# Mutating a nanobody against an Arm DNA-binding domain

The target was an Arm DNA-binding domain-containing protein from Pseudomonadota.

Target sequence, possibly a single domain: MALTARQVETARPKEKDYKLSDERGLYLLVKTTGARYWRLKYRIAGKEKKLALGVYPDVSLAEARIKRVKR

Starting nanobody, numbered sequentially: QVQLVESGGGLVQAGGSLRLSCAASGSTSGINAMGWYRQAPGKQRELVAVILNFRRTNYADSVEGRSTISSDNAKNTVYLQLSSLKPEDTAVYYCNAEAFPSNPDDDIKDYWGQGTQVTVSS

This is the structural model for those sequences.
């Protein structure tokens, strides 16, 4: 299920890091500190890799989705 | 690489105050969060206070109202002012920095200082 801008904006830190998944490998990592980082999960040569796309709110949900495509 | 140097710890009587400092050096341009954790003997390390994007602050419930985290305009140094100290605040206090990598293939990095002892006598 795709993320909404409201879900991203209102995400709160928890006792442990957690992820909010968008689609096609894009997710928001929410750190215990409250920092919110965009990552893209992808596979190359059979290995799963993670790409650091940016820091919310400097990079919005829409911008993160654009960065996912340009990958 | 980021190096963190803490200072300001020591022995203080209950009800007293201390100001902890943490200076970051090295490749600091990626730092997005700086903060303080503490670890008392026999306990797990716990978050005390954090400053995000050099402006937004979060505090643990146990120190809210008794602590203030702030940063220098250069954003390479953060301070933790502790007041109304209790013996329960006795711990090693560690500075932490979270850095977003310049190379997108790298992961988000955590850097830690050596720790500074805070001891609150009754």
């Amino acid at each position: 299920m795709a993320l909404t801008a409201r879900q991203v904006e209102t995400a709160r830190p928890k006792e442990k890091d957690y992820k909010l998944s968008d689609e096609r490998g894009l997710y928001l990592l929410v750190k215990t500190t409250g920092a919110r980082y965009w990552r893209l999960k992808y596979r190359i040569a059979g290995k799963e890799k993670k790409l650091a796309l940016g820091v919310y709110p400097d990079v919005s949900l829409a911008e993160a989705r654009i960065k996912r495509v340009k990958r | 690489q980021v190096q963190l140097v803490e200072s300001g710890g020591g022995l203080v009587q209950a009800g007293g105050s201390l100001r902890l400092s943490c200076a970051a050096s090295g490749s600091t341009s990626g730092i997005n969060a700086m903060g303080w954790y503490r670890q008392a003997p026999g306990k797990q390390r716990e978050l005390v206070a954090v400053i995000l994007n050099f402006r937004r602050t979060n505090y643990a419930d146990s120190v809210e109202g008794r602590s203030t985290i702030s940063s220098d305009n250069a954003k390479n140094t953060v301070y933790l002012q502790l007041s109304s100290l209790k013996p329960e605040d006795t711990a090693v206090y560690y500075c932490n920095a979270e850095a977003f990598p310049s190379n997108p293939d790298d992961d988000i990095k955590d850097y830690w200082g050596q720790g500074t002892q805070v001891t609150v006598s009754s």

Every structure and outcome here came from computation, with nothing measured in an assay.

## Asparagine 58 to arginine, alanine 99 to arginine

We begin with the binder's Asn58, in CDR2, which hydrogen-bonded to the backbone of target Thr33. Ala99, in CDR3, had no steady contact. Due to these mutations, the predicted interaction was reinforced, and this variant became the running best.

Arg58 lay against target Pro13 and bonded to the backbone of target Thr32, as did the binder's Tyr37. Arg99 found no lasting partner. The longer reach at 58 may have helped, though neither mutation was tried alone.

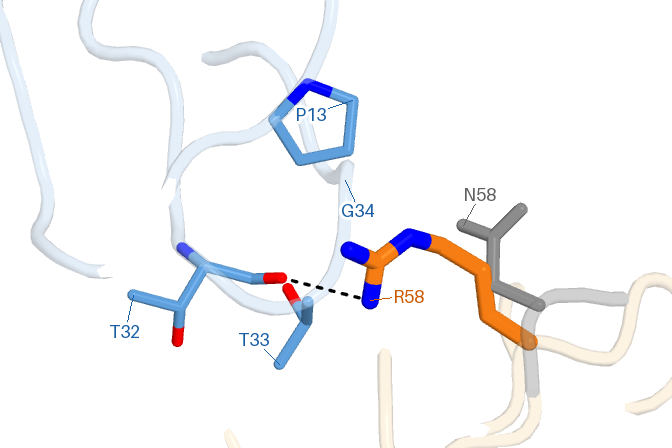
Asparagine 58 to arginine beside target Pro13, Thr32 and Thr33, with the old side chain gray, the new one orange and target residues blue. Each close-up shows one of several predicted models, with close polar atoms joined by dashes; some don't hold up in repeat predictions, and the text doesn't count them.

## Glutamate 98 to glutamine, phenylalanine 100 to glutamine, isoleucine 108 to valine

In CDR3, Glu98 touched target Lys31 and hydrogen-bonded to Thr33 and Tyr37. Phe100 covered the target's Tyr37, Ala52, Gly54 and Val55, and Ile108 met its Tyr37, Arg39 and Ala52. For predicted binding, the combination was highly unfavorable.

No reliable pose emerged. Removing a charge and nonpolar bulk together probably cost too much around target Tyr37.

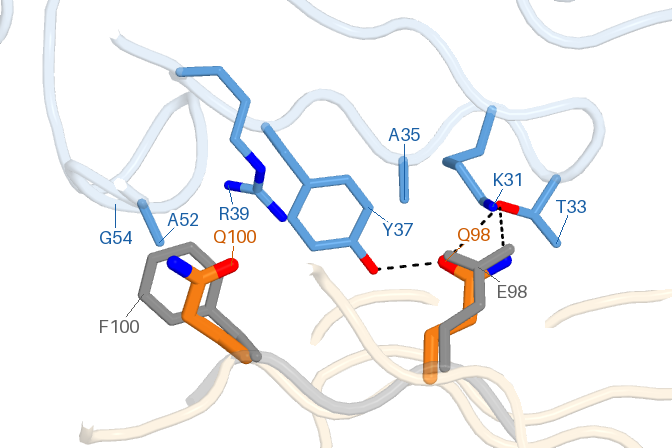
Glutamate 98 and phenylalanine 100 to glutamine, near target Lys31, Tyr37 and Ala52.

## Aspartate 105 to leucine

Asp105, in CDR3, formed a salt bridge with target Arg71. What this mutation did, basically, was boost predicted binding, and it joined the running best.

Leu105 rested on target Leu51. Burying two greasy side chains together was probably worth more than an ion pair competing with water.

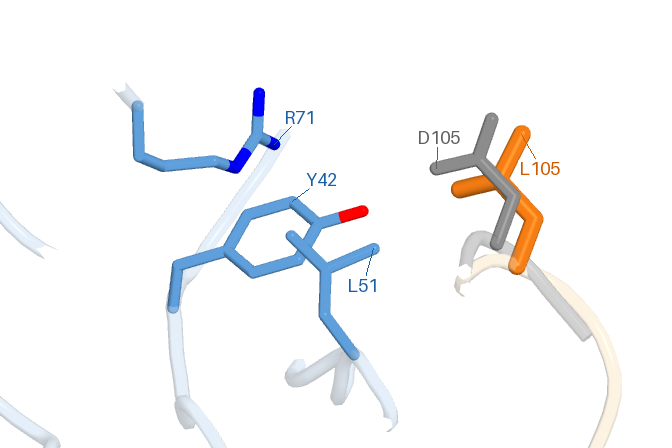
Aspartate 105 to leucine, with target Tyr42, Leu51 and Arg71.

## Phenylalanine 100 to glutamate, proline 104 to aspartate, aspartate 110 to asparagine

Phe100 covered the patch beside target Tyr37. Further along CDR3, Pro104 shared a backbone hydrogen bond with target Ala52, and Asp110 paired with target Lys31. This variant brought a large loss in predicted affinity.

Glu100 no longer reached target Gly54 or Val55, Asp104 touched target Leu51 but lacked the backbone bond, and Asn110 only grazed the lysine. Placing two acids against largely nonpolar surface was a plausible cause.

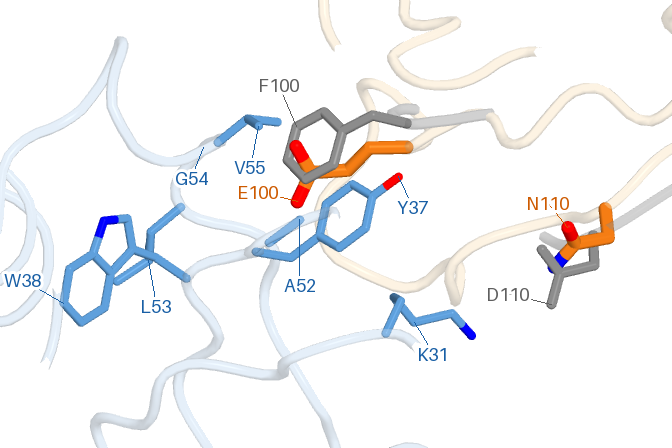
Phenylalanine 100 to glutamate and aspartate 110 to asparagine, with target Lys31, Tyr37 and Ala52.

## Asparagine 32 to glycine, aspartate 110 to glutamate

Asn32, in CDR1, both leaned on and hydrogen-bonded to target Tyr37, while Asp110 bridged to target Lys31. The predicted binding outlook here was strongly negative.

Gly32 had no side chain to offer the tyrosine. Glu110 kept the salt bridge but approached the like charge of target Asp17. Either could have hurt.

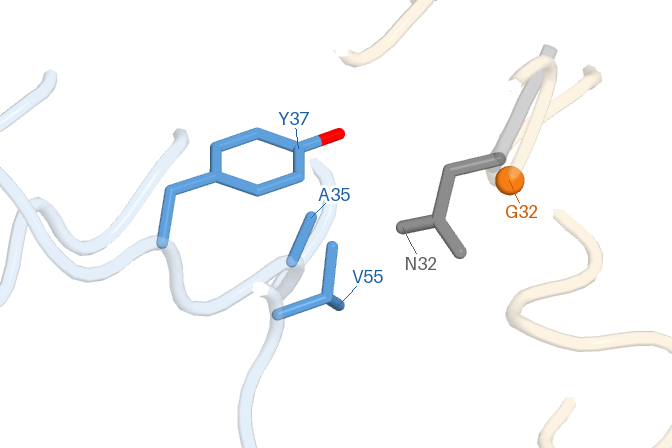
Asparagine 32 to glycine, with target Ala35, Tyr37 and Val55.

## Arginine 58 to glutamine, aspartate 107 to asparagine

In the running best, Arg58 touched target Pro13 and bonded to the backbone of Thr33. Asp107, in CDR3, paired with target Arg39. With these mutations, the modelled binder appeared to hold the target less tightly.

Gln58 merely brushed that target loop, and neutral Asn107 kept no steady contact. Both losses may have contributed.

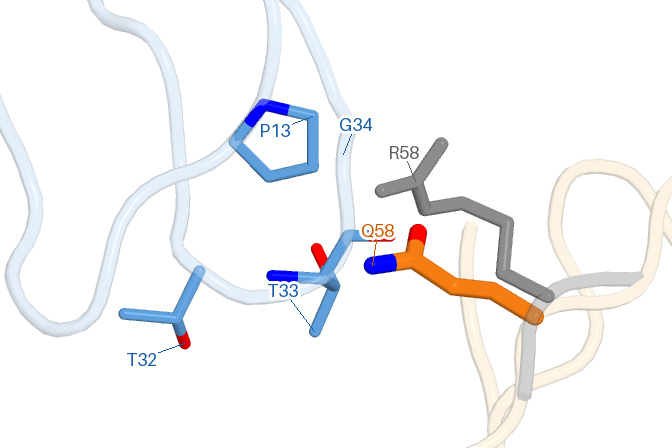
Arginine 58 to glutamine, with target Pro13, Thr32 and Thr33.

## Phenylalanine 100 to leucine

Now take Phe100 alone, lying across target Tyr37, Ala52, Gly54 and Val55. Due to this mutation, the predicted interaction was badly undermined.

Leu100 retained only target Gly54, and the binder's Pro101 came away from target Ala52. Being hydrophobic was apparently not enough. A glycine leaves the target's backbone exposed, which probably suited a broad, flat ring.

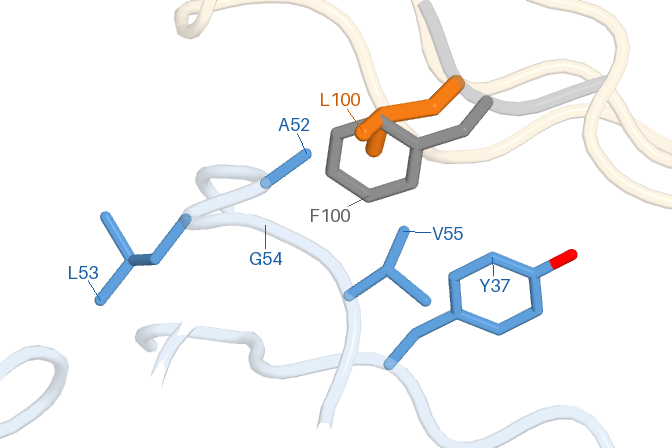
Phenylalanine 100 to leucine, with target Tyr37, Ala52, Gly54 and Val55.

## Proline 104 to arginine, isoleucine 108 to valine

Pro104 made the backbone bond to target Ala52, and Ile108 touched target Tyr37 and Arg39. The computed effect on binding was very unfavorable.

The backbone bond vanished, Val108 reached only the tyrosine, and the binder's Leu105 left target Leu51. Arg104 sat near target Lys67 and Arg71, so repulsion may have displaced the loop.

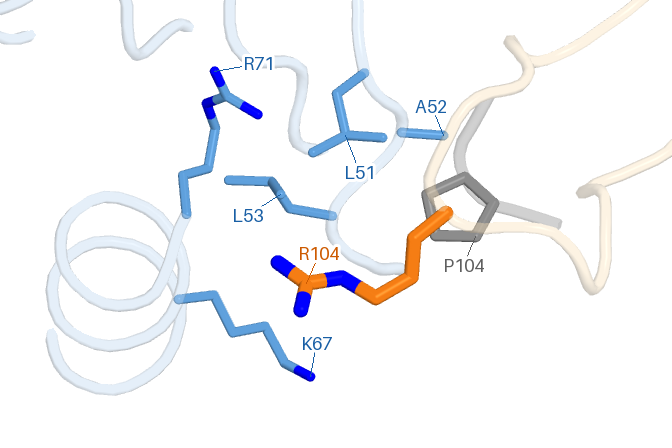
Proline 104 to arginine, with target Ala52, Lys67 and Arg71.

## Proline 101 to tyrosine, proline 104 to threonine

Both CDR3 prolines met target Ala52, Pro101 by packing and Pro104 through its backbone. What this pair did, basically, was cut predicted binding sharply.

Thr104 kept the backbone bond and the binder's Asn103 added another, but Tyr101 hardly touched the alanine. Those bonds were evidently not sufficient, perhaps because the loop had lost proline's stiffness or its snug fit at 101.

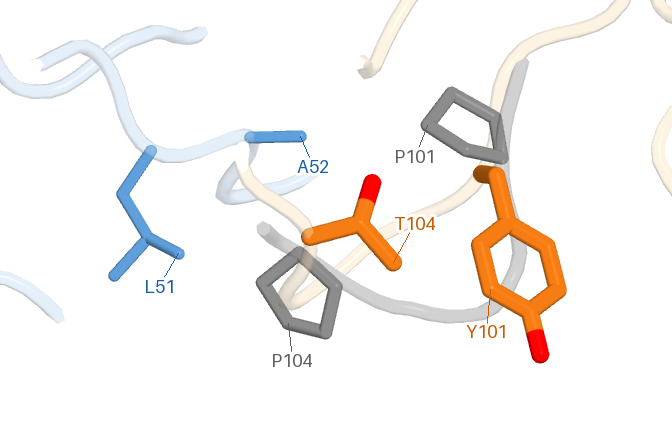
Proline 101 to tyrosine and proline 104 to threonine, with target Leu51 and Ala52.

## Arginine 58 to asparagine, phenylalanine 100 to glutamate, leucine 105 to aspartate

Arg58 lay on target Pro13, Phe100 on the patch by target Tyr37, and Leu105 on target Leu51. Predicted affinity showed a steep loss.

The binder could not be placed with confidence. Two mutations restored starting residues that had supported a pose before, which cast suspicion on Glu100.

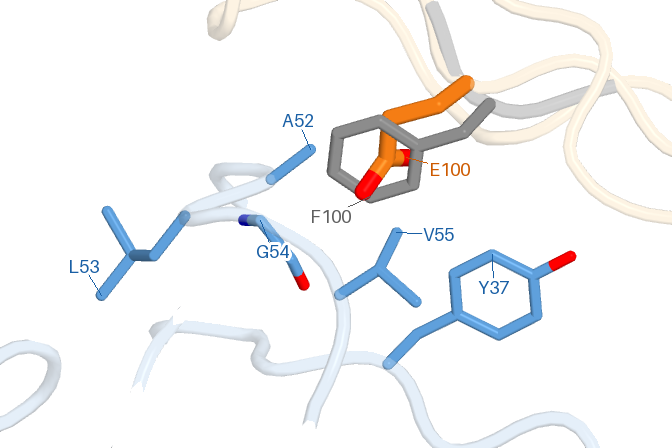
Phenylalanine 100 to glutamate, with target Tyr37, Ala52, Gly54 and Val55.

## Asparagine 96 to aspartate, proline 104 to tyrosine, leucine 105 to valine

Asn96, at the base of CDR3, skimmed target Thr33, while Pro104 and Leu105 held target Ala52 and Leu51. The outlook for binding was computed to be much poorer.

Asp96 had no stable contact, Tyr104 lost the backbone bond, and the shorter Val105 scarcely reached the leucine. The loop's grip on this strand probably loosened.

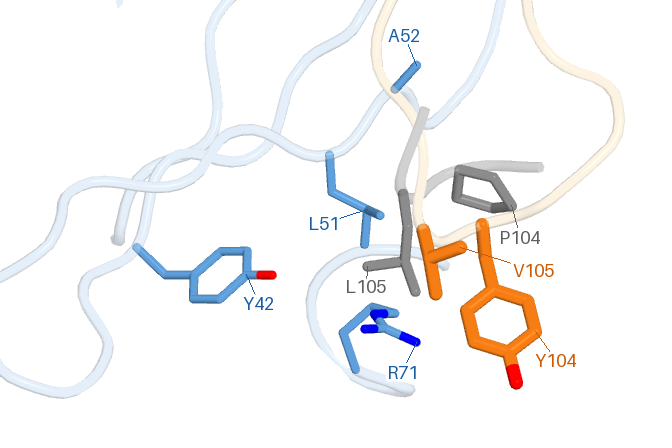
Proline 104 to tyrosine and leucine 105 to valine, with target Leu51, Ala52 and Arg71.

## Leucine 52 to methionine

Over in CDR2, Leu52 sat against target Thr33, Gly34 and Ala35. With methionine, the binder was predicted to bind about as tightly, and the running best stayed unchanged.

Met52 gave up the threonine but still covered the two small residues, suggesting that another aliphatic side chain could do the job.

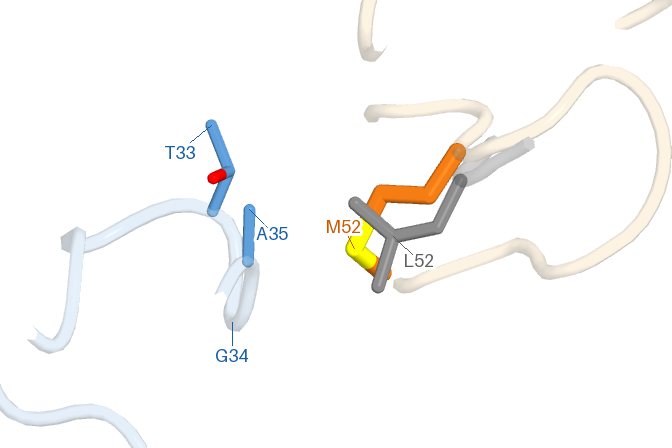
Leucine 52 to methionine, with target Thr33, Gly34 and Ala35.

## Proline 101 to alanine

Pro101 rested against target Ala52. Due to this single mutation, the modelled interaction was severely weakened.

No trustworthy pose remained. That was a lot for such a modest contact, so the proline probably also shaped CDR3, positioning its neighbor Phe100.

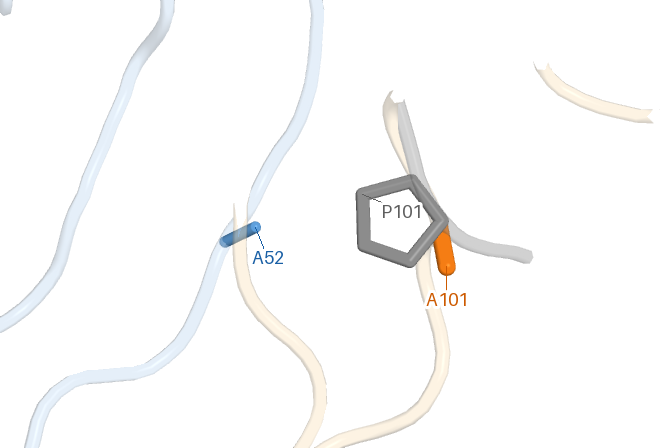
Proline 101 to alanine, beside target Ala52.

## Asparagine 32 to isoleucine

Asn32 offered target Tyr37 both packing and a hydrogen bond. Toward this target, isoleucine was predicted to be strongly unfavorable.

Ile32 touched target Tyr37 and Val55 but could not supply that bond, and the binder's Pro104 and Leu105 lost their holds too. Like the glycine variant, this suggested that the site wanted a small polar partner.

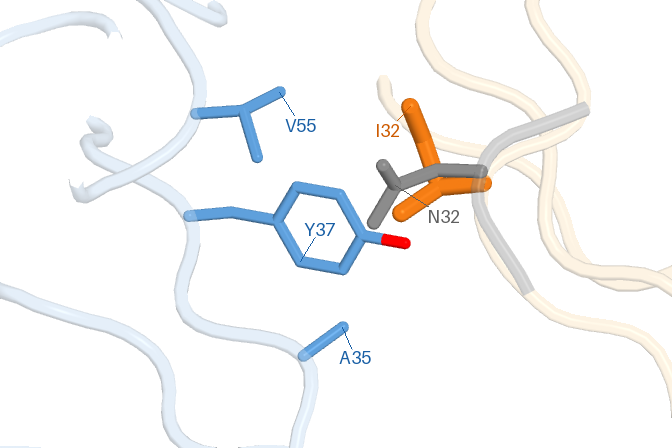
Asparagine 32 to isoleucine, with target Ala35, Tyr37 and Val55.

## Valine 50 to proline, leucine 52 to isoleucine, arginine 56 to isoleucine

In CDR2, Val50 touched target Thr33, Leu52 spanned target Thr33 to Ala35, and Arg56 lay near the like charge of target Arg36. What these mutations did, together, was strengthen predicted binding, and all three entered the running best.

Pro50 stayed on the threonine, Ile52 covered target Gly34 and Ala35, and Ile56 had no steady contact. Elsewhere, the binder's Phe100 reached target Leu53, and its Asp107 added a salt bridge to target Lys50. Relief of repulsion may have helped, but that mutation was never isolated.

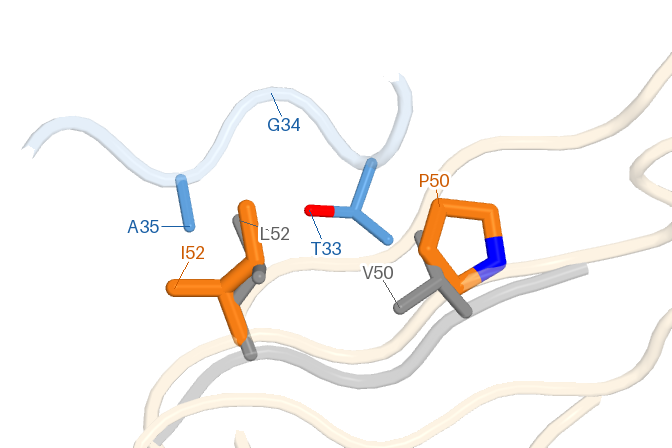
Valine 50 to proline and leucine 52 to isoleucine, with target Thr33, Gly34 and Ala35.

## Aspartate 110 to asparagine

Asp110 still formed its salt bridge with target Lys31. This variant gave a gain in predicted affinity and became the running best.

Asn110 hardly met the lysine, which paired with the binder's Glu98 instead. Glu98 let go of target Thr33, and the framework's Leu47 settled against it. One acid may have been enough for Lys31. The earlier loss involving Asn110 therefore probably came from its companion mutations.

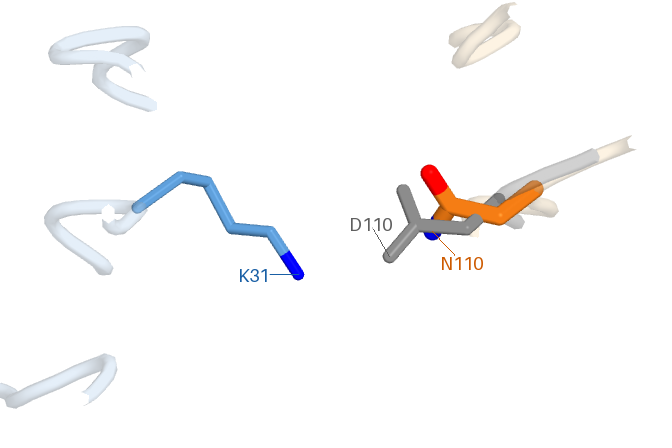
Aspartate 110 to asparagine, beside target Lys31.

## Isoleucine 52 to histidine

The binder's Ile52 covered target Gly34 and Ala35. With histidine there, the predicted outlook turned sharply negative.

His52 touched the same residues, but the binder's Leu47 lost target Thr33 and its Asp107 lost target Arg39. A rigid, polar ring may have fitted poorly and shifted the binder, though the local contacts did not show why.

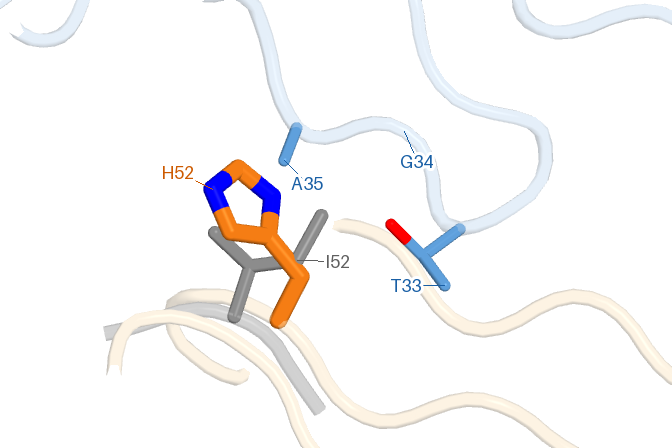
Isoleucine 52 to histidine, with target Thr33, Gly34 and Ala35.

## Leucine 105 to valine, isoleucine 108 to serine

Leu105 lay on target Leu51, and Ile108 on target Tyr37. With both mutations, the binder appeared in the prediction to bind far less tightly.

There was no dependable pose. Shrinking two hydrophobic contacts at once probably left CDR3 poorly anchored.

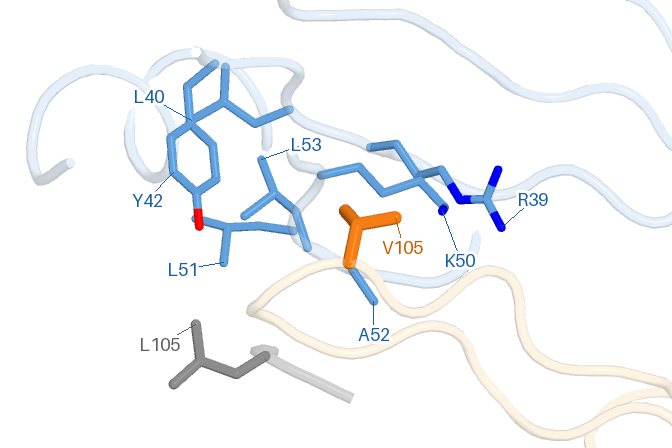
Leucine 105 to valine, laid onto the earlier design's pose, with target Tyr42, Leu51 and Ala52.

## Proline 104 to methionine

Pro104 contributed its backbone bond to target Ala52. The predicted interaction was essentially undisturbed by this mutation, so the running best kept proline.

Met104 preserved the bond and added contact with target Leu51 and Arg71. Proline itself thus seemed dispensable here, provided the backbone stayed in place.

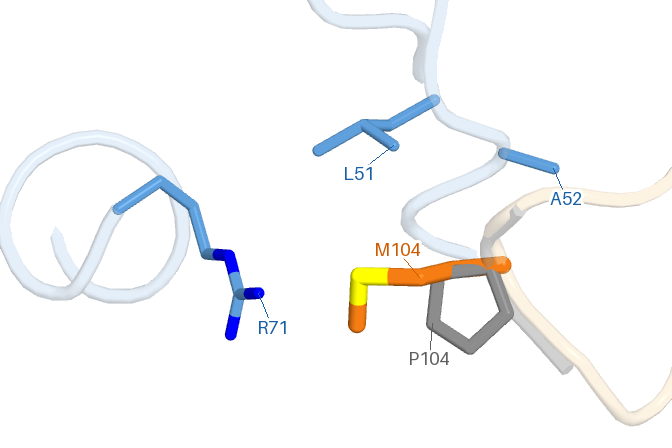
Proline 104 to methionine, with target Leu51, Ala52 and Arg71.

## What this target wanted

The best design overall carried Pro50, Ile52, Ile56, Arg58, Arg99, Leu105 and Asn110. It had a confidently modelled interface and was predicted to bind far better than the start.

Its sequence: QVQLVESGGGLVQAGGSLRLSCAASGSTSGINAMGWYRQAPGKQRELVAPIINFRITRYADSVEGRSTISSDNAKNTVYLQLSSLKPEDTAVYYCNAERFPSNPLDDIKNYWGQGTQVTVSS

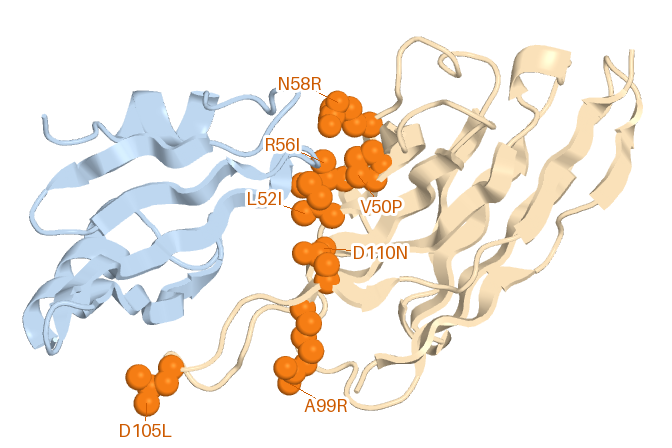
The final complex, with the target pale blue, the binder pale orange and the mutated side chains as orange spheres.

The predictions favored a binder built around target Tyr37 and the stretch from Leu51 to Val55. That meant an aromatic ring at binder position 100, proline at 101, a small hydrogen-bonding side chain at 32, leucine at 105 and a backbone at 104 able to bond to target Ala52. In CDR2, they favored an aliphatic residue at 52 over target Gly34 and Ala35.

Less certainly, since these were only changed alongside other positions, they favored isoleucine at 108, arginine at 58, no positive charge at 56, and acids at 98 and 107 facing the target's Lys31, Arg39 and Lys50.

The things to avoid, by these predictions, were shrinking or charging position 100, replacing Pro101 or Asn32, putting histidine at 52, and assuming every salt bridge was worth keeping: positions 105 and 110 both did better uncharged.